# A nanobody against a CdiI immunity protein domain

The starting design was a nanobody of 119 residues, modelled against a CdiI immunity protein domain-containing protein from Alphaproteobacteria.

Target sequence: MPVPDEFVTFTAFFHQDFDLLFADGEGLIEDAIGHTPIEQRKIIKDYLDDLLSGKYTEAELRLIWKSTRAEISPFRGNDGSCADFLRLIRSFFA

Starting nanobody: QVQLVESGGGLVQAGGSLRLSCTASGRTSSIILYAWFRQAPGKEREFLATVFVKRGRTYYMDSVKGRFTISRDKGKNTVYLQMDSLKPEDTAVYYCTAWLFRGDLFSYWGQGTQVTVSS

In silico complex, binder last:
Amino acid sequence: MPVPDEFVTFTAFFHQDFDLLFADGEGLIEDAIGHTPIEQRKIIKDYLDDLLSGKYTEAELRLIWKSTRAEISPFRGNDGSCADFLRLIRSFFA
Amino acid sequence: QVQLVESGGGLVQAGGSLRLSCTASGRTSSIILYAWFRQAPGKEREFLATVFVKRGRTYYMDSVKGRFTISRDKGKNTVYLQMDSLKPEDTAVYYCTAWLFRGDLFSYWGQGTQVTVSS
């Protein structure tokens, strides 16, 4: 399934220059949500629900994340979990 | 390196309360948020609650909103999960997690503490 453009745009907030804009990291996550138009938030929420539905492996989720515009990842090698980060991000959507 | 140690789990009757504690040690200065997850046998891990370090904002999964409260000691490396009105379906291993930036986003996980709610 193609990744929705709304999700790709949302992931652009996770770029390598975040230290220049969001020194504590907290602003990055809150800013990504706050700068997302309300009509796009439902699309992103529904996509996150699909990703977390149980039909994707961790490896597949990592490939999807790497196909977006994100420049930083919540995983490295055998460490971290894309699924768990997506669960965390999902929690910020109403 | 960040180490997280949970405590406060145990056996409790339905309707009861427990307070979980999580102490972080090591390189904690880059932590942006703490979050609690849980995992029941045969189920996927489930997000419960998060608290941001700097501004203190909290977010909750709908299933626990109003029953669970995440908090932390200001300026301390200790995070709490107050669990009230416990139900048998809350039975799980509960994990404290810390999320931070060091070039990428990283998470550190405690070993978990068992919570068992009997009817």
């Amino acid at each position: 399934m193609p990744v929705p453009d709304e999700f790709v745009t949302f992931t652009a907030f996770f770029h390598q220059d975040f230290d220049l804009l969001f020194a504590d990291g907290e602003g990055l996550i809150e800013d990504a949500i706050g700068h997302t138009p309300i009509e796009q938030r439902k699309i992103i929420k529904d996509y996150l629900d699909d990703l977390l539905s149980g039909k994707y492996t961790e490896a597949e989720l990592r490939l999807i994340w790497k196909s977006t515009r994100a420049e930083i990842s919540p995983f490295r090698g055998n460490d971290g979990s894309c699924a768990d980060f997506l669960r965390l991000i999902r929690s910020f959507f109403a | 390196q960040v180490q997280l140690v949970e405590s406060g789990g145990g056996l409790v009757q339905a309707g009861g309360s427990l307070r979980l504690s999580c102490t972080a040690s090591g390189r904690t200065s880059s932590i942006i948020l703490y979050a609690w997850f849980r995992q029941a046998p045969g189920k996927e891990r489930e997000f419960l609650a998060t608290v941001f370090v700097k501004r203190g904002r909290t977010y909750y999964m709908d299933s626990v909103k109003g029953r669970f409260t995440i908090s932390r000691d200001k300026g301390k490396n200790t995070v709490y999960l107050q669990m009230d009105s416990l139900k048998p379906e809350d039975t799980a291993v509960y994990y404290c997690t810390a999320w931070l930036f060091r070039g990428d986003l990283f998470s550190y996980w405690g070993q978990g503490t068992q919570v068992t709610v009997s009817s």

Residues are numbered sequentially along each chain, without an antibody numbering scheme. All structures and binding outcomes here were computed, and none was measured.

The nanobody lay across helical and loop surfaces. Its framework met the target's helix bearing D84, R87 and L88, with salt bridges from binder E44 and R45. CDR2 faced the target's acidic E26 and E30 and nearby F92. CDR3 laid W99 and F101 against largely hydrophobic surface and reached the target loop from I72 to R76. Each trial edited the parent sequence, meaning the best design up to that point.

## Trial 1: T58A and L105I

T58, in CDR2, had no steady contact. L105, in CDR3, rested against the target's I72, P74 and F85 and made a backbone hydrogen bond with S73.

With both edits, predicted affinity rose greatly, and the pair was carried forward. I105 kept those contacts and also pressed against target S73, while A58 stayed uninvolved. Isoleucine branches near the backbone and may have fitted this loop more snugly, although neither edit was tried alone.

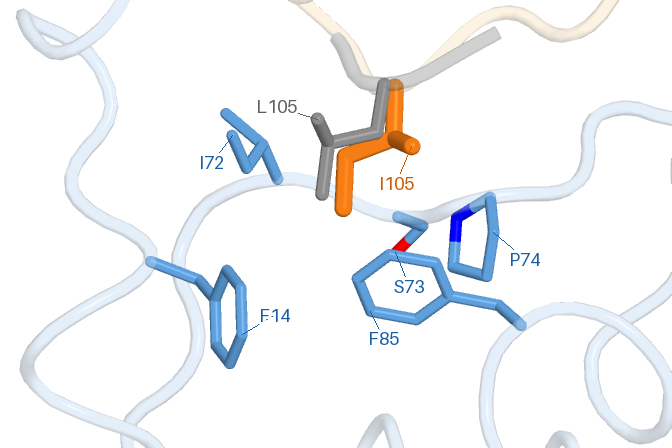
L105I beside target I72, S73, P74 and F85, with the old side chain gray, the new one orange and target residues blue. Each close-up shows one of several predicted models, with close polar atoms joined by dashes; some don't hold up in repeat predictions, and the text doesn't count them.

## Trial 2: I32V, K54R and Y59H

I32, in CDR1, only grazed target G25. In CDR2, K54 hydrogen-bonded to the backbone of target A23, and Y59 lay against target S91 and F92.

The variant was predicted to bind more strongly and became the parent sequence. V32 met target G25 and E26, R54 lay along D24 and E26 with a backbone hydrogen bond to the latter, and H59 hydrogen-bonded to the S91 backbone. Closer engagement of the acidic loop may have helped, but the credit cannot be divided.

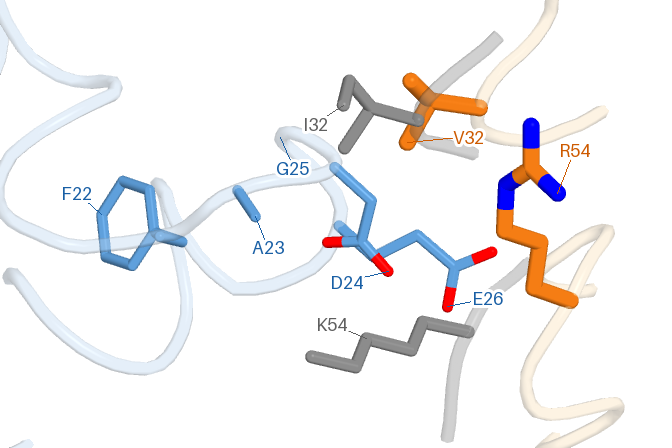
K54R and I32V near target A23, D24, G25 and E26.

## Trial 3: L33I, F52Y and R54G

L33, in CDR1, touched target L88. F52, in CDR2, lay against target E26, E30 and F92, and R54 against D24 and E26.

The modelled interface bound worse, so the parent sequence stood. I33 reached target L88 and F92, and Y52 met G27, E30 and F92. G54 retained only the backbone hydrogen bond to target E26. Losing a long, positive side chain beside acidic residues was one plausible cost.

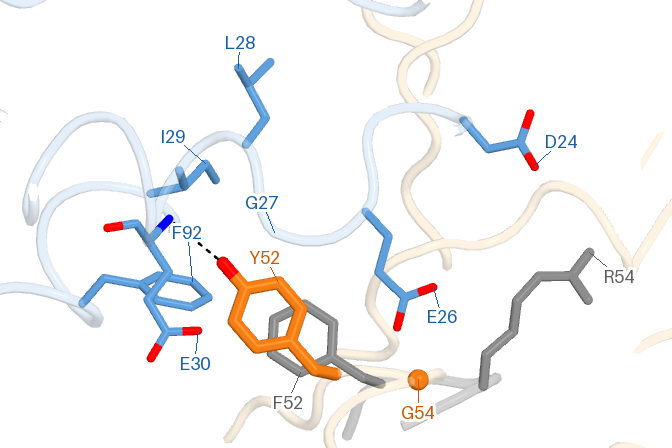
F52Y and R54G near target D24, E26, G27, E30 and F92.

## Trial 4: F52Y and F106Y

Each edit added a hydroxyl to a ring. F52 adjoined target E26, E30 and F92, and F106, in CDR3, leaned on target R76.

This binder was expected to bind less avidly and was set aside. Y52 gained a hydrogen bond to target E30, but Y106 drew away from R76, and binder V53 and H59 lost hydrogen bonds to the target. The new bond apparently did not repay the disturbance.

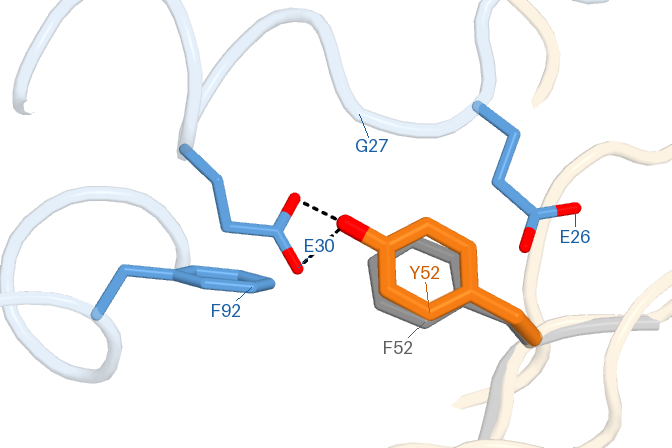
F52Y with target E26, G27, E30 and F92.

## Trial 5: R55H and D104Y

R55, in CDR2, made a salt bridge and a backbone hydrogen bond with target E26. D104, in CDR3, formed a salt bridge with target R76 and hydrogen-bonded to the S73 backbone.

With these edits, the prediction was for much worse binding, and neither was kept. H55 merely rested on target E26, and Y104 on F75 and R76. Giving up charge pairs at two separate sites probably explained the drop.

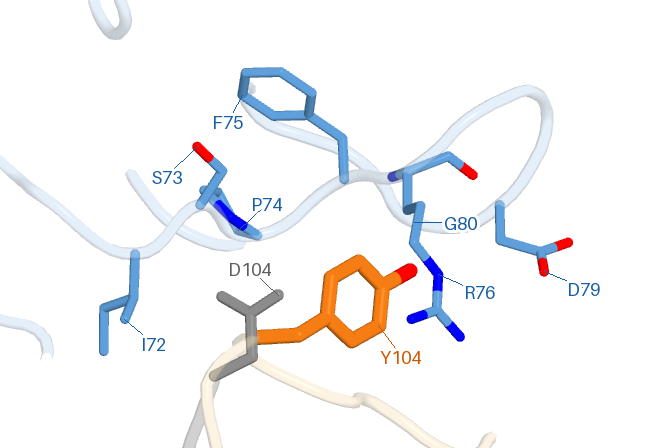
D104Y beside target S73, P74, F75 and R76.

## Trial 6: R54E, F101I and F106G

R54 lay along target D24 and E26. In CDR3, F101 nestled against target F18, L28 and F85, and F106 against R76.

Here the computed binding was far worse, and the variant was dropped. It had no reliable placement on the target, so new contacts could not be read. An acid beside acids and the removal of two aromatic rings were all possible causes.

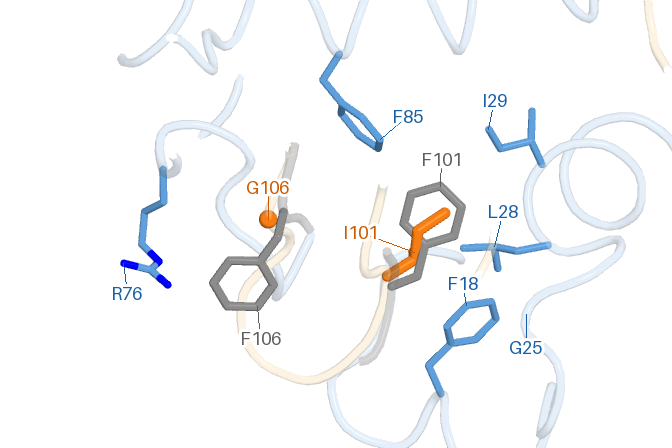
F101I and F106G with target F18, L28, R76 and F85.

## Trial 7: F52L and F106I

Two aromatic side chains became aliphatic: F52, which touched target E26, E30 and F92, and F106, which touched target R76.

Predicted affinity stayed about where it was, and the parent sequence was retained. L52 kept target E30 and F92, and binder T50 gained L88, whereas I106 found no steady partner. A gain at one site could have masked a loss at the other.

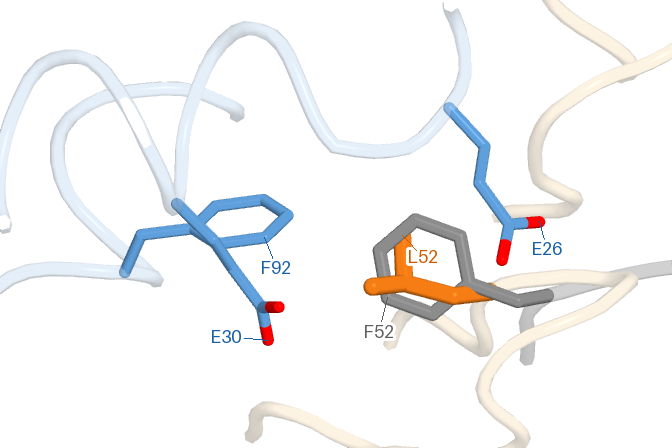
F52L near target E26, E30 and F92.

## Trial 8: V53R, R54Y and H59F

In CDR2, V53 and R54 both made backbone hydrogen bonds with target E26, and R54 also touched D24. H59 hydrogen-bonded to the target's S91 backbone.

The model indicated that this variant bound far less strongly, and it was discarded. R53 scarcely reached target E26, Y54 held E26 but not D24, and F59 lay on F92 without a hydrogen bond. Shifting the arginine by one position seemingly could not make up for the lost polar contacts.

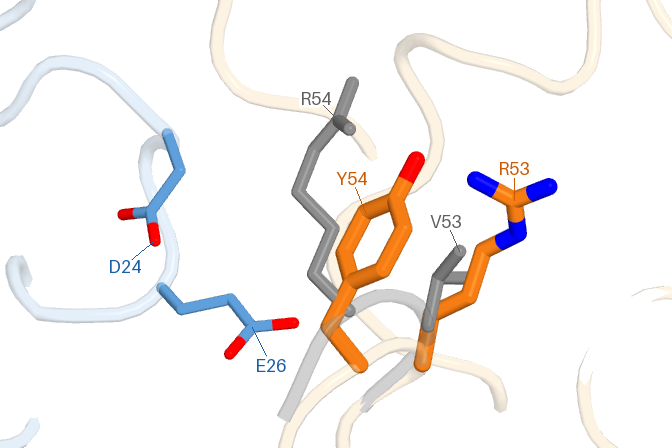
R54Y and V53R beside target D24 and E26.

## Trial 9: L33I, R54I and R55D

L33 touched target L88, R54 lay along target D24 and E26, and R55 formed a salt bridge with E26.

The interface was predicted to bind worse, and the edits were not kept. I33 lost target L88, I54 touched only E26, and D55 brought a negative charge close to that same glutamate. Replacing attraction with repulsion probably contributed.

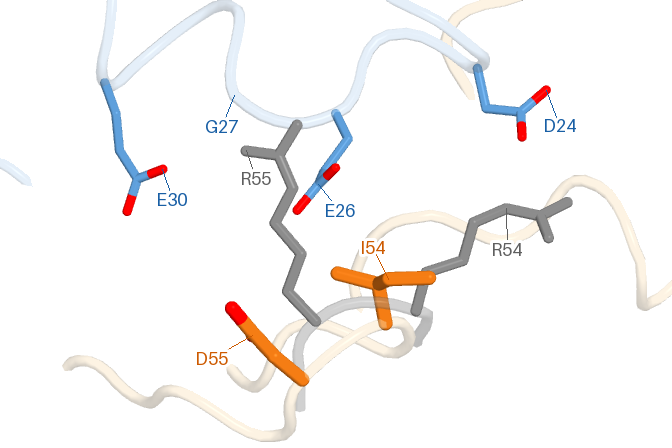
R55D and R54I with target D24, E26, G27 and E30.

## Trial 10: F52L

This edit came alone, replacing the ring that lay against target E26, E30 and F92.

The binder was expected to bind more avidly and became the parent sequence. L52 kept target E30 and F92, binder T50 settled onto L88 and F92, and binder F37 reached D84. A close approach of like charges, binder R45 and target R87, also disappeared. The smaller side chain may have let its neighbours seat better. By comparison, F106I had probably cancelled this benefit in trial 7.

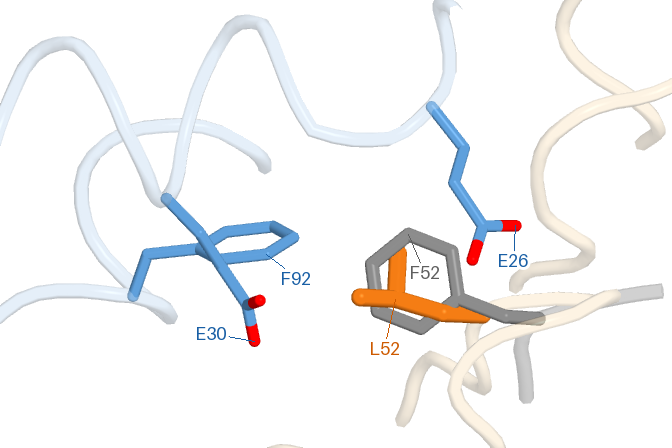
F52L with target E26, E30 and F92.

## Trial 11: R102K

R102, in CDR3, only brushed target F18.

With lysine in place, modelled binding was essentially the same, and the parent sequence stayed. K102 made equally faint contact. Exchanging one positive side chain for another at the rim of the interface presumably changed little.

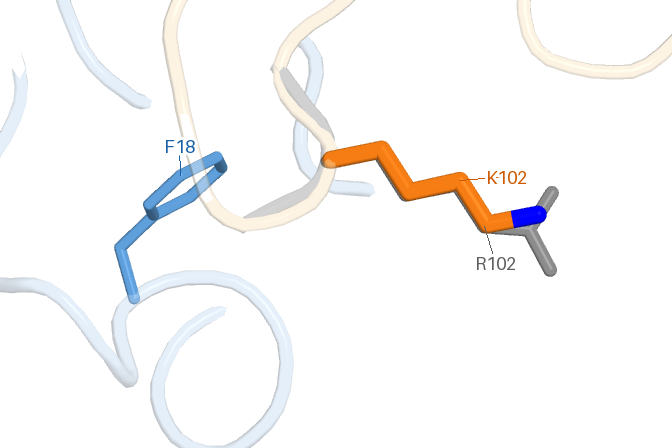
R102K near target F18.

## Trial 12: I105S

I105 sat among target I72, S73, P74 and F85, with backbone hydrogen bonds to S73 and R76.

The serine variant was predicted to bind worse and was rejected. S105 had no lasting contact, binder D104 lost its hydrogen bond to target S73, and binder F106 left R76. Serine could in principle make the same backbone bonds, so hydrophobic bulk, which leucine had also supplied, probably held this stretch in place.

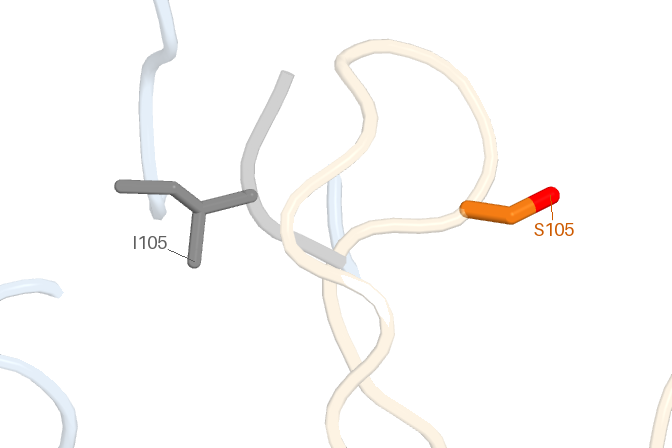
I105S, with the old binder laid onto the new pose and no target residue close enough to be drawn.

## Trial 13: V32I, L52E and W99K

V32 touched target E26, and L52 touched target E30 and F92. W99, in CDR3, covered target D84, F85 and L88.

Predicted affinity fell steeply, and the parent sequence stood. No trustworthy arrangement of the complex emerged. Putting charges at two hydrophobic contacts, one of them an acid beside target E30, was a likely cause, though no edit was isolated.

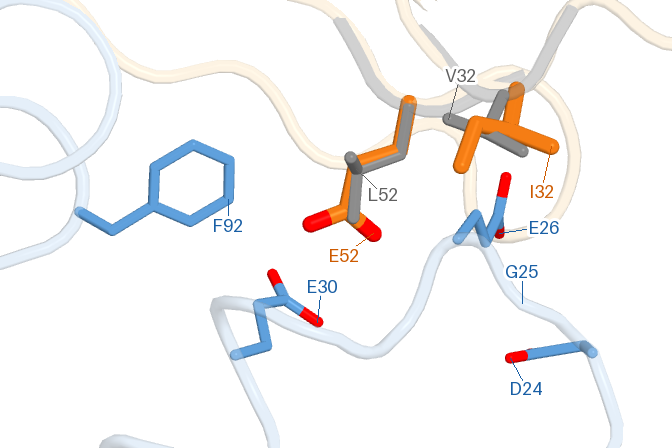
L52E and V32I, with the variant laid onto the earlier design's pose, near target G25, E26, E30 and F92.

## Trial 14: L52F, R54Y and G103L

L52 adjoined target E30 and F92, and R54 held target E26. G103, in CDR3, skimmed target Q16, F18 and I72.

This variant appeared in the model to bind far less strongly and was not kept. F52 regained target E26, but binder T50 lost L88 and F92, undoing gains from trial 10. Y54 touched target D24 and kept the backbone bond to E26, while L103 remained marginal. The restored ring and the lost positive charge may both have contributed.

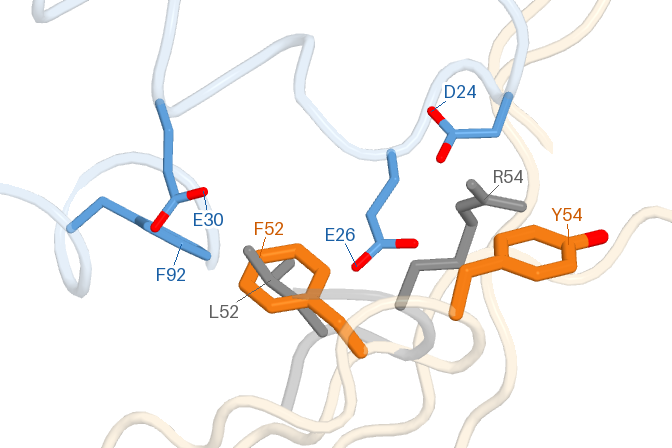
L52F and R54Y with target D24, E26, E30 and F92.

## Trial 15: R102I and D104E

R102 grazed target F18, while D104 paired with target R76 and hydrogen-bonded to the S73 backbone.

The computed interface bound about as well as before, and the parent sequence was retained. I102 stayed peripheral. E104 kept the hydrogen bond and lay against target I72, R76 and G77, though without the salt bridge. Binder F106 and S107 picked up target N78, so new contacts may have offset lost ones.

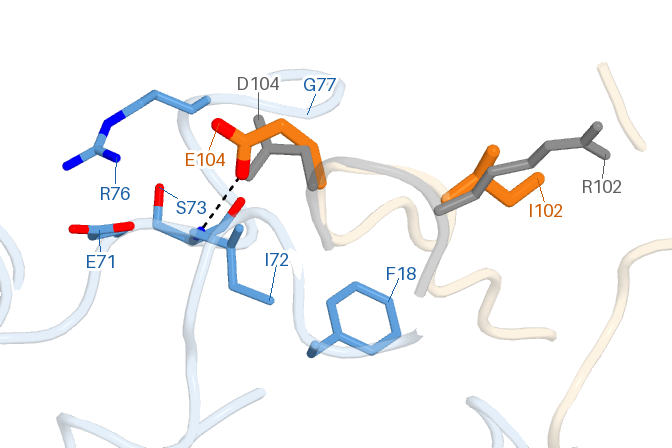
D104E and R102I near target F18, I72, S73, R76 and G77.

## Trial 16: D104Y

This time D104, the partner of target S73 and R76, was changed alone.

The binder was expected to bind less avidly, and the edit was dropped. Y104 lay against target P74, F75 and R76 and hydrogen-bonded to the R76 backbone, but binder I105 and F106 lost their contacts with that arginine. Since glutamate had been tolerated, an acid able to bond with the S73 backbone seemed to matter more than the salt bridge itself.

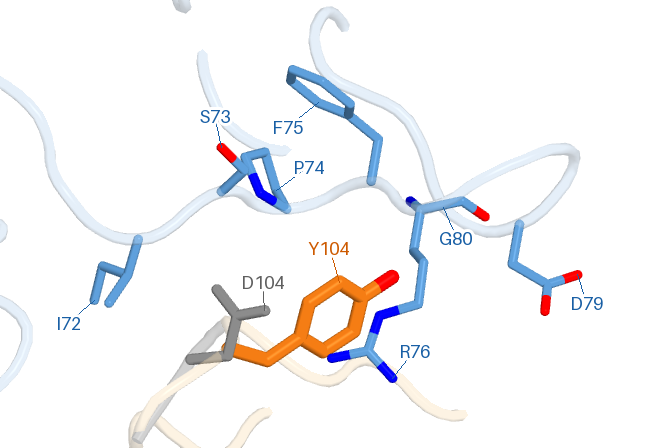
D104Y with target S73, P74, F75 and R76.

## The resulting design and the target's preferences

The best design overall came from trial 10 and carried I32V, F52L, K54R, T58A, Y59H and L105I. It was predicted to bind far better than the start, with a confidently modelled interface.

Final nanobody: QVQLVESGGGLVQAGGSLRLSCTASGRTSSIVLYAWFRQAPGKEREFLATVLVRRGRAHYMDSVKGRFTISRDKGKNTVYLQMDSLKPEDTAVYYCTAWLFRGDIFSYWGQGTQVTVSS

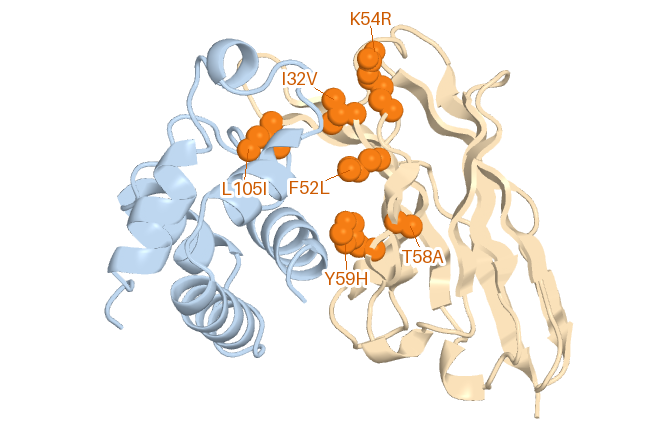
The whole final complex, with the target pale blue, the binder pale orange and side chains that differ from the start as orange spheres.

At the target's acidic patch, the predictions favored positive CDR2 side chains. Binder R55 bridged to D24, E30 and D31, R57 paired with E30, and R54 lay along E26. Every variant that replaced R54 or R55 fared worse, though always with other edits present. Beside target F92, binder position 52 did best as leucine.

Along the target's helix from D84 to F92, the modelled interface rested on binder L33, F37, F47, T50 and W99, flanked by salt bridges from E44 and R45. Binder F101 covered the adjoining hydrophobic surface around target F18 and L28. At the target loop from I72 to R76, the predictions favored an acid at binder position 104, a branched hydrophobic residue at 105 and probably phenylalanine at 106. Position 102 was tolerant.

The predictions argued against aromatic rings at binder positions 52 and 104 and a small polar residue at 105. Less directly, they discouraged acids facing the target's acidic patch and the loss of the large aromatics at binder positions 99 and 101.